Scientist: The target is a bacterial thioesterase, and the binder is an 89-residue minibinder.
Target sequence: MTANDLRAVERYLHEHIPLTAHMQVGVDRVDDDGVRLLAPLSPNINHRQTAFGGSAASLATLACWTLIHFRLQRLSFASGIVVRRSTMEYDTPIDSDFAAFCPSPDTDTWSRFTDALTQHDKGRITLTAEVLCHDISTARFQGEFVALRHSG
Starting binder: VKDIDYSKISKKELKAFQKLGYALQKEPKIKSADEAFAKLREKFKDDPDVQKAVDYIEKVVKENVPPEKRSLNAVLFILDVVIFQVLNR

Folding the sequences together gives this model.
């Protein structure tokens, strides 16, 4: 993915999800291995000078959301993507700029998700993400996402 | 993805790219890009618009992906980028 490609994804996120602009979310990778998003510490700081837990959860949620959104464009119809439930496990404080990485689901999992969405206008998929600080895992995310086909 | 003028990709071409991506995601046993292109050409042998889309994506993959990395996932990734850029141009 070129730098222009990454900036196009970043611009899309900032324009359609304004909170991501306020968090200063960057797009580091969108490829066959997954989605890696970045956030600086400064706009996401808490009262203890580490990352606000809500920002970490939001970045992890967004990494997974971005993966689903990007790949659902293979479908000829529009759909909405929402998180139905999620969990965060916070292992260590995040004391600098941080990232969230959502690994790609396996092919069968993705295919069943898109088949359900295509055939029944609704699909569910569970994705995970890690929150990384200095490339070390600091928190773990799991989310159940639902896609709903827009009536056209 | 290098050297693409997304403004010149028509709605018909976009739909053809979407058909390729959707078809390939259902083929988990395909290993290489060349196998993927062969299966797409057979599956859509009666659809000249899709045949042209396969030729186009094959060219883009060859220009952007080293031969040793030309996997099914590389083809899907190229398709996803092209579709995204057209939809958001």
């Amino acid at each position: 993915m070129t730098a222009n490609d990454l900036r196009a994804v970043e611009r899309y996120l900032h324009e359609h999800i304004p909170l991501t602009a306020h968090m200063q979310v960057g797009v580091d990778r969108v490829d066959d291995d997954g989605v890696r998003l970045l956030a600086p510490l400064s706009p996401n700081i808490n009262h203890r000078q580490t990352a606000f837990g809500g920002s970490a959860a939001s970045l992890a949620t967004l990494a997974c959301w971005t993966l689903i959104h990007f790949r659902l464009q293979r479908l000829s119809f529009a759909s909405g993507i929402v998180v139905r439930r999620s969990t965060m496990e916070y292992d260590t404080p995040i004391d600098s700029d941080f990232a969230a990485f959502c690994p790609s689901p396996d092919t069968d999992t993705w295919s069943r998700f898109t088949d359900a969405l295509t055939q029944h206008d609704k699909g569910r998929i569970t994705l995970t993400a890690e929150v990384l600080c200095h490339d070390i895992s600091t928190a773990r995310f799991q989310g159940e996402f639902v896609a709903l086909r827009h009536s056209g | 993805v290098k050297d693409i003028d997304y403004s010149k990709i028509s709605k018909k071409e976009l739909k053809a790219f979407q058909k390729l991506g959707y078809a390939l995601q259902k083929e988990p046993k395909i290993k290489s890009a060349d196998e993927a292109f062969a299966k797409l050409r057979e599956k859509f042998k009666d659809d000249p618009d899709v045949q042209k889309a396969v030729d186009y994506i094959e060219k883009v993959v060859k220009e952007n992906v080293p031969p040793e990395k030309r996997s099914l996932n590389a083809v899907l990734f190229i398709l996803d980028v092209v579709i995204f850029q057209v939809l958001n141009r």
Whether a design counts as better or worse here rests on computed interface scores, and the structures are modelled too; no affinity has been measured.

Scientist: The first mutation is Y22V, in the binder's helix 1. In the starting design, Y22 lies against the target's L75 and hydrogen-bonds to its D115 and T118. Is the Y22V variant predicted to be the better binder here?

Colleague: No, it is predicted worse, so the starting design stays the parent. V22 rests against the target's R74 instead, and the contacts with L75, D115 and T118 are gone. Valine has no hydroxyl to offer D115 or T118, which probably accounts for much of the loss.

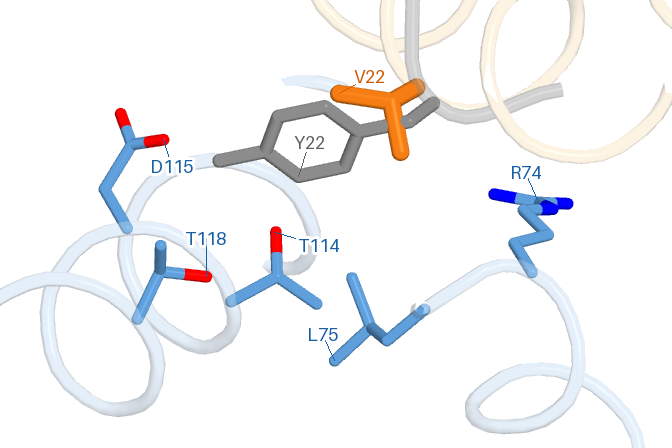
Close-up of Y22V, with the old side chain in gray, the new one in orange and the target's R74, L75, T114, D115 and T118 in blue. Here and below, any dashes link polar atoms that lie close in one sampled model; the text goes by what most predictions agree on, which may be fewer bonds.

Scientist: Next is Q85R, in helix 4, near the binder's C-terminal end. Q85 hydrogen-bonds to the target's D5. Does Q85R make this binder a weaker binder of the target, by prediction?

Colleague: No, a stronger one is predicted, and Q85R becomes part of the parent. R85 forms a salt bridge with D5 and also lies along the target's A8. Elsewhere, the binder's V81 now touches the target's F70. The likely reason is charge: arginine is positive and D5 is negative, whereas glutamine is neutral.

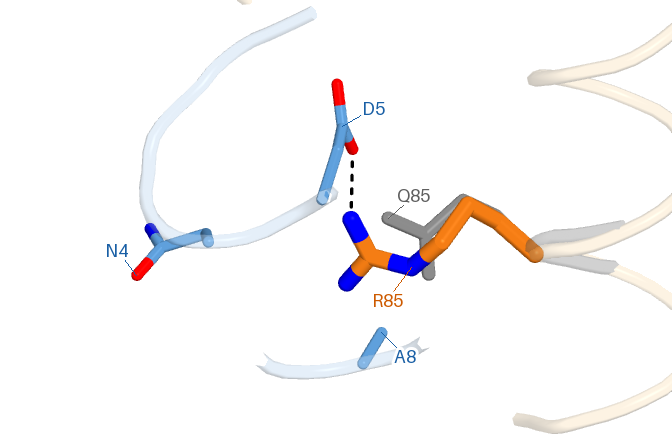
Close-up of Q85R beside the target's N4, D5 and A8.

Scientist: Now V1H, at the very first residue, in a loop. The backbone of V1 hydrogen-bonds to the target's D5. True or false: V1H is predicted to cost the binder some of its binding to the target?

Colleague: True, some binding is predicted to be lost, and the parent keeps V1. H1 makes only a faint contact with the target's T2, and the backbone hydrogen bond to D5 is missing. Losing that bond is the plainest explanation, though the side chain itself may also matter.

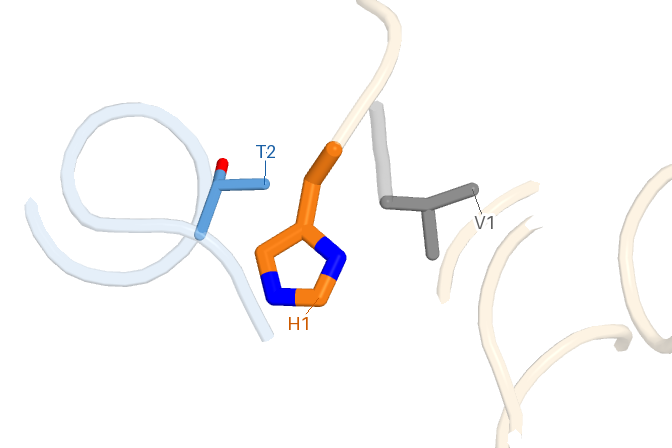
Close-up of V1H near the target's T2, with the old binder laid onto the new pose.

Scientist: Same position, different residue: V1Y, again replacing a valine whose backbone bonds to D5. I'd be thankful to know whether this variant is predicted to lose or gain affinity relative to the parent.

Colleague: It is predicted to lose affinity, so V1 stays. Yet here the backbone hydrogen bond to D5 survives, and the binder's R85 even gains some direct contact with D5 beyond its salt bridge. The contacts therefore don't explain the drop. Keeping the backbone bond is evidently not enough to make a new side chain welcome at this end.

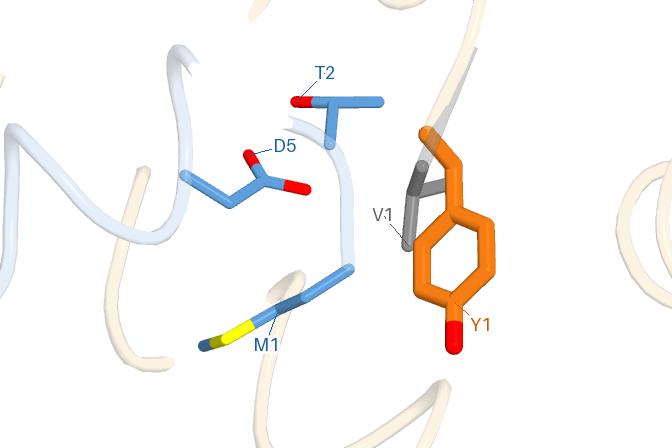
Close-up of V1Y beside the target's M1, T2 and D5.

Scientist: Back to helix 1 for Q25M. Q25 hydrogen-bonds to three target residues: R74, W110 and T114. Is the Q25M variant predicted to be the better binder?

Colleague: No, it is predicted far worse, and the parent is unchanged. M25 still touches T114, but all three hydrogen bonds disappear. Methionine is similar in length to glutamine but lacks its polar amide, so the loss of polar contacts is the likely cause.

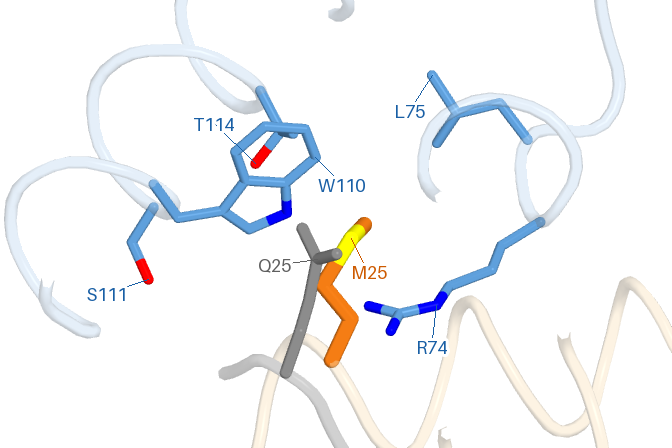
Close-up of Q25M beside the target's R74, L75, W110, S111 and T114.

Scientist: The next mutation is R85A, at the helix 4 position that now holds arginine. R85 has its salt bridge with the target's D5 and its contact with A8. Does R85A make this a weaker binder, by prediction?

Colleague: Yes, much weaker, so R85 remains. A85 has no lasting contact with the target, and the binder's V81 also loses its touch on F70. Alanine is short and uncharged, so it can't replace the pairing with D5. That fits the earlier gain from glutamine to arginine at the same position.

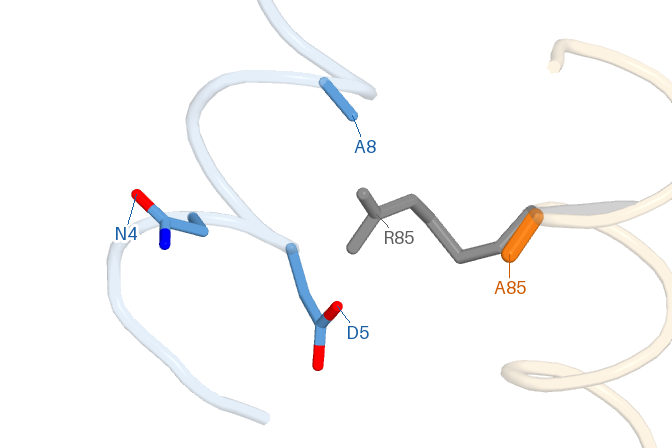
Close-up of R85A beside the target's N4, D5 and A8.

Scientist: Then I83Y, also in helix 4. I83 sits against the target's Q73. True or false: I83Y is predicted to cost the binder some of its binding?

Colleague: True, and the predicted loss is large; the parent keeps I83. Y83 still rests on Q73, and R85 gains an extra contact with D5, so the contact list alone doesn't show what goes wrong. Tyrosine is bulkier than isoleucine, and one possibility is that the space here doesn't suit it.

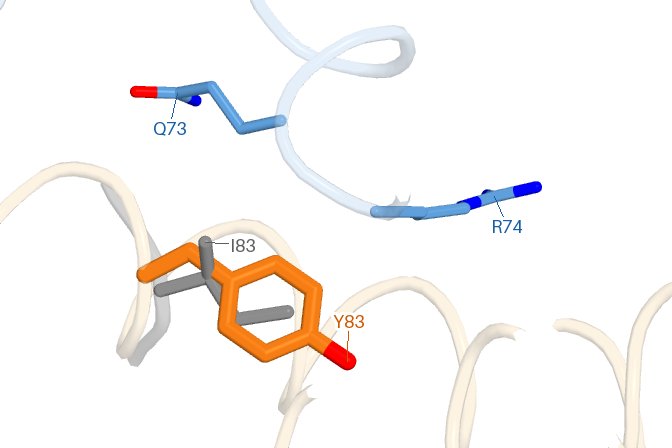
Close-up of I83Y beside the target's Q73 and R74.

Scientist: F77L is next, in the same helix. F77 lies against three target residues, M1, V30 and D31. Is this variant predicted to lose or gain affinity relative to the parent?

Colleague: It is predicted to gain affinity, so the parent now carries F77L alongside Q85R. On paper L77 does less, touching only D31, and V81 loses its contact with F70. But the binder's N73 now hydrogen-bonds to the target's D32. Perhaps the smaller leucine leaves room for that bond, though the contacts can't prove it.

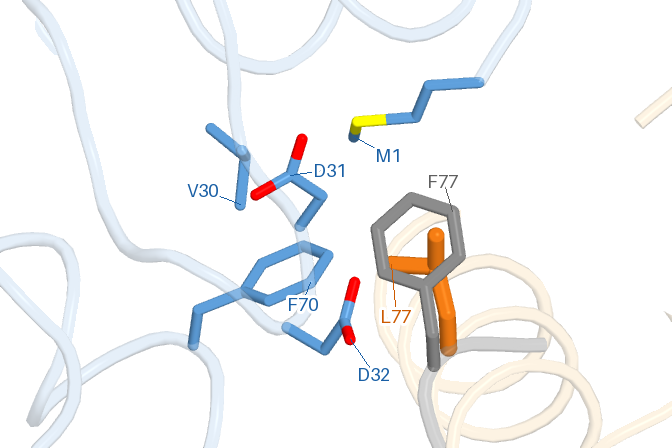
Close-up of F77L beside the target's M1, V30, D31, D32 and F70.

Scientist: In helix 1 there is Q18P. The side chain of Q18 hydrogen-bonds to the backbone of the target's Q73 and L75, and it also lies against R74. Is Q18P predicted to be the better binder?

Colleague: No, it is predicted far worse, and Q18 stays. P18 keeps the contact with R74 but loses both hydrogen bonds to the target's backbone. Proline has no amide side chain to make them, and it also tends to disrupt helices. Either effect could contribute, and this variant can't separate them.

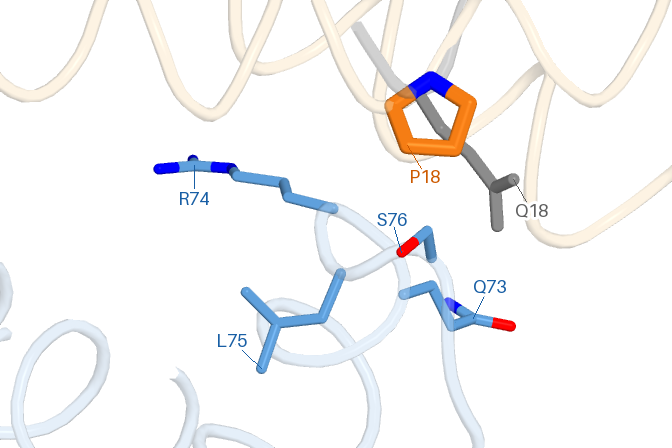
Close-up of Q18P beside the target's Q73, R74, L75 and S76.

Scientist: Position 22 again, this time Y22I. In the current parent, Y22 touches the target's L75 and hydrogen-bonds to D115. Does Y22I make this a weaker binder, by prediction?

Colleague: Yes, weaker, so the tyrosine stays. I22 keeps L75 and adds R74, but the hydrogen bond to D115 is gone. So are two neighboring interactions: the K26 salt bridge with D115 and the N73 hydrogen bond to D32. Like valine, isoleucine has no hydroxyl, and it loses out even while holding on to L75. That suggests greasy contact alone isn't enough here.

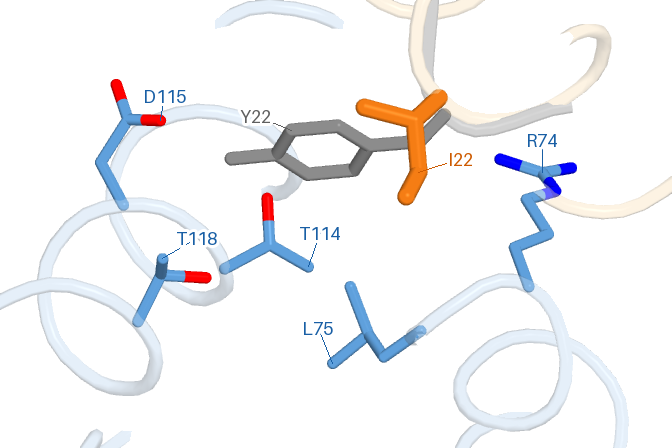
Close-up of Y22I beside the target's R74, L75, T114, D115 and T118.

Scientist: A small change now: V81I, in helix 4. V81 lies against the target's M1 and D5. True or false: V81I is predicted to cost the binder some of its binding?

Colleague: False; binding is predicted to be retained, at about the same level. With no gain to justify a swap, the parent keeps V81. I81 touches the same two residues, M1 and D5. The two side chains are both greasy and differ little in size, so a near tie makes sense.

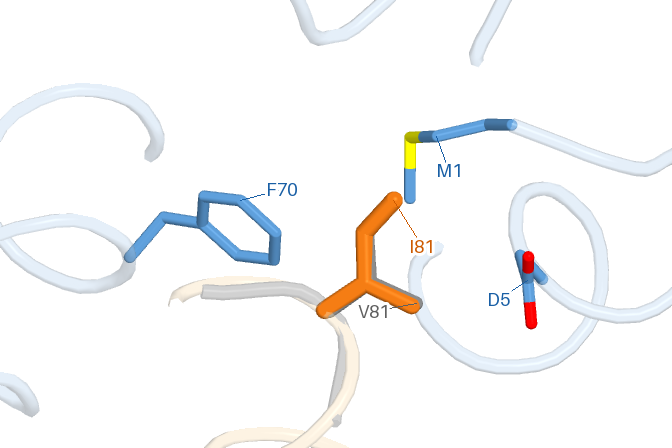
Close-up of V81I beside the target's M1, D5 and F70.

Scientist: Then N73E, at the start of the binder's contacts in helix 4. N73 both hydrogen-bonds to and rests against the target's D32. Is this variant predicted to lose or gain affinity?

Colleague: Neither; it is predicted comparable, and the parent keeps N73. E73 still touches D32 but without the hydrogen bond, and F84 loses its contact with Q73. In exchange, the backbone of Q25 hydrogen-bonds to the target's S111. Glutamate puts a negative charge near another one, which looks unfavorable, so that new bond may be offsetting some of the cost.

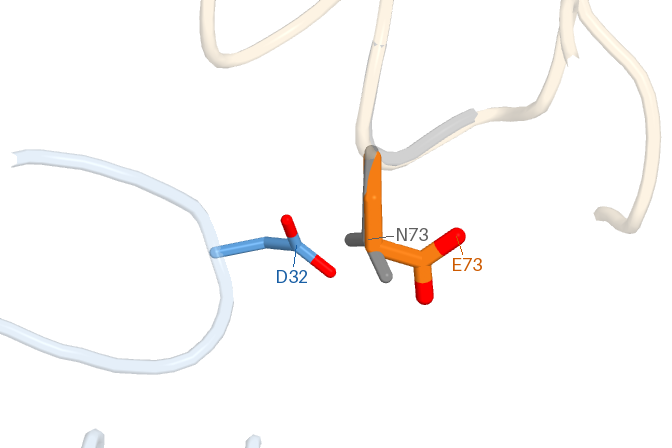
Close-up of N73E beside the target's D32.

Scientist: And N73I, at the same asparagine with the same two interactions with D32. Is it predicted to be the better binder?

Colleague: No, it is predicted far worse, so N73 stays. I73 also keeps its touch on D32 and loses the hydrogen bond, just as glutamate does, so the missing bond can't be the whole story. The difference may be that isoleucine sets a greasy side chain against a charged residue, while glutamate at least stays polar.

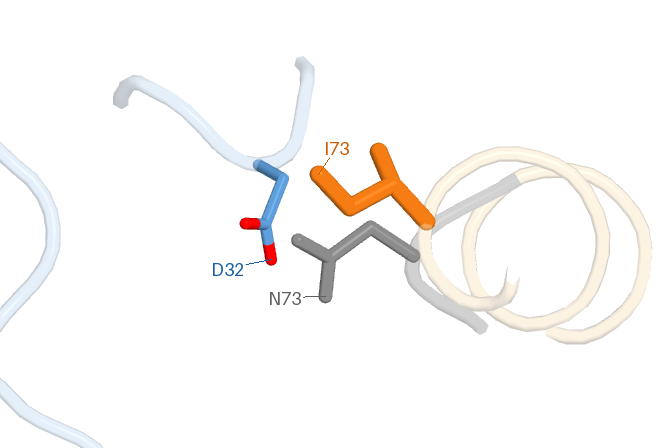
Close-up of N73I beside the target's D32.

Scientist: Next, D80H, in the middle of helix 4's contacts. D80 forms a salt bridge with the target's R74 and lies against both R74 and F70. Does D80H make this a weaker binder, by prediction?

Colleague: Yes, far weaker, and D80 is retained. The model can't place this variant on the target reliably, so there are no new contacts to read. The likely reason is charge: histidine lacks the negative charge that aspartate offers R74.

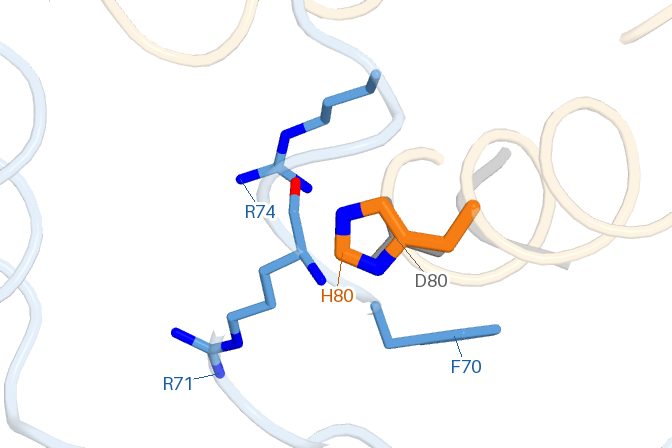
Close-up of D80H beside the target's F70, R71 and R74.

Scientist: Position 77 once more, with L77Y. L77 touches only the target's D31. True or false: L77Y is predicted to cost the binder some of its binding?

Colleague: True, and the predicted loss is large, so L77 stays. Y77 still touches D31 and even hydrogen-bonds to the backbone of M1, while Q25 gains contact with W110 and F84 with M1. But V1 loses its backbone bond to D5, N73 its bond to D32, and V81 its contact with M1. The larger tyrosine may be disturbing its neighbors.

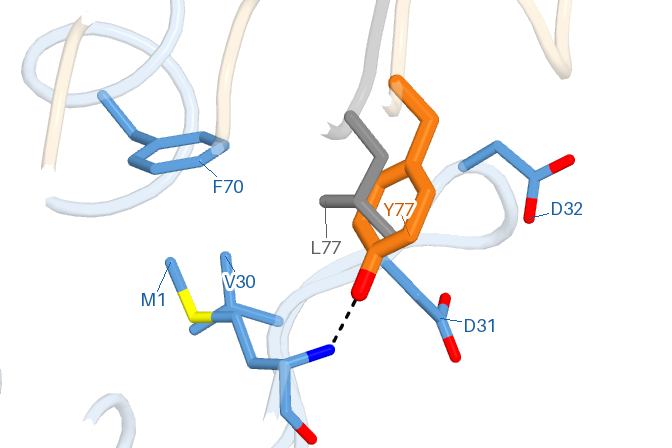
Close-up of L77Y beside the target's M1, V30, D31, D32 and F70.

Scientist: So which design comes out on top?

Colleague: The parent as it now stands, the starting design with Q85R and F77L. It is predicted to be far better than the start.
Best design: VKDIDYSKISKKELKAFQKLGYALQKEPKIKSADEAFAKLREKFKDDPDVQKAVDYIEKVVKENVPPEKRSLNAVLLILDVVIFRVLNR

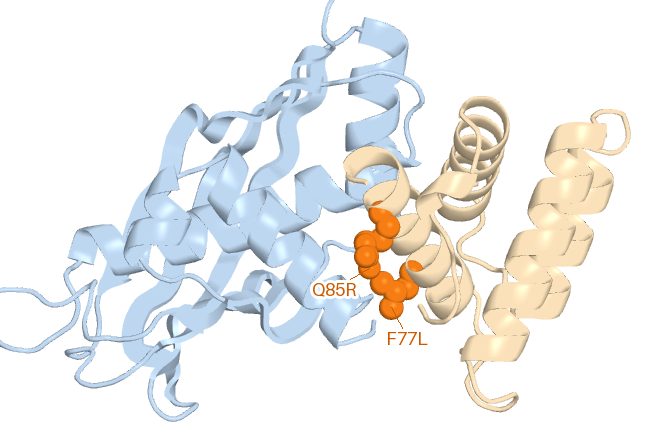
The whole final complex, with the target in pale blue, the binder in pale orange and the side chains that differ from the start as orange spheres.

Scientist: What does this target want from a binder, then?

Colleague: The predictions favor matching its charges and polar groups first. Opposite D5, they favor a positive side chain at position 85: arginine beats both glutamine and alanine. Opposite R74, they favor keeping a negative one at 80, though histidine is the only alternative tried.

Helix 1 needs side chains that can hydrogen-bond: glutamine at 18 and 25, and tyrosine at 22. Greasy replacements at 22 and 25 fall short, and so does proline at 18.

Scientist: And the greasy positions?

Colleague: Size seems to matter there. At 77, leucine is favored over phenylalanine, and tyrosine does badly. Isoleucine is favored over tyrosine at 83, while 81 accepts valine or isoleucine. Position 73, facing D32, tolerates asparagine or glutamate but not isoleucine. At position 1, valine is favored over histidine and tyrosine, for reasons the contacts only partly show.

F84 also touches a broad patch of the target, from A8 to Q73, but no mutation tests it. What the predictions advise against is trading a polar partner for a greasy one, or adding bulk at 77 or 83. A longer contact list is no guarantee either: F77L is predicted to improve binding while its own side chain touches less.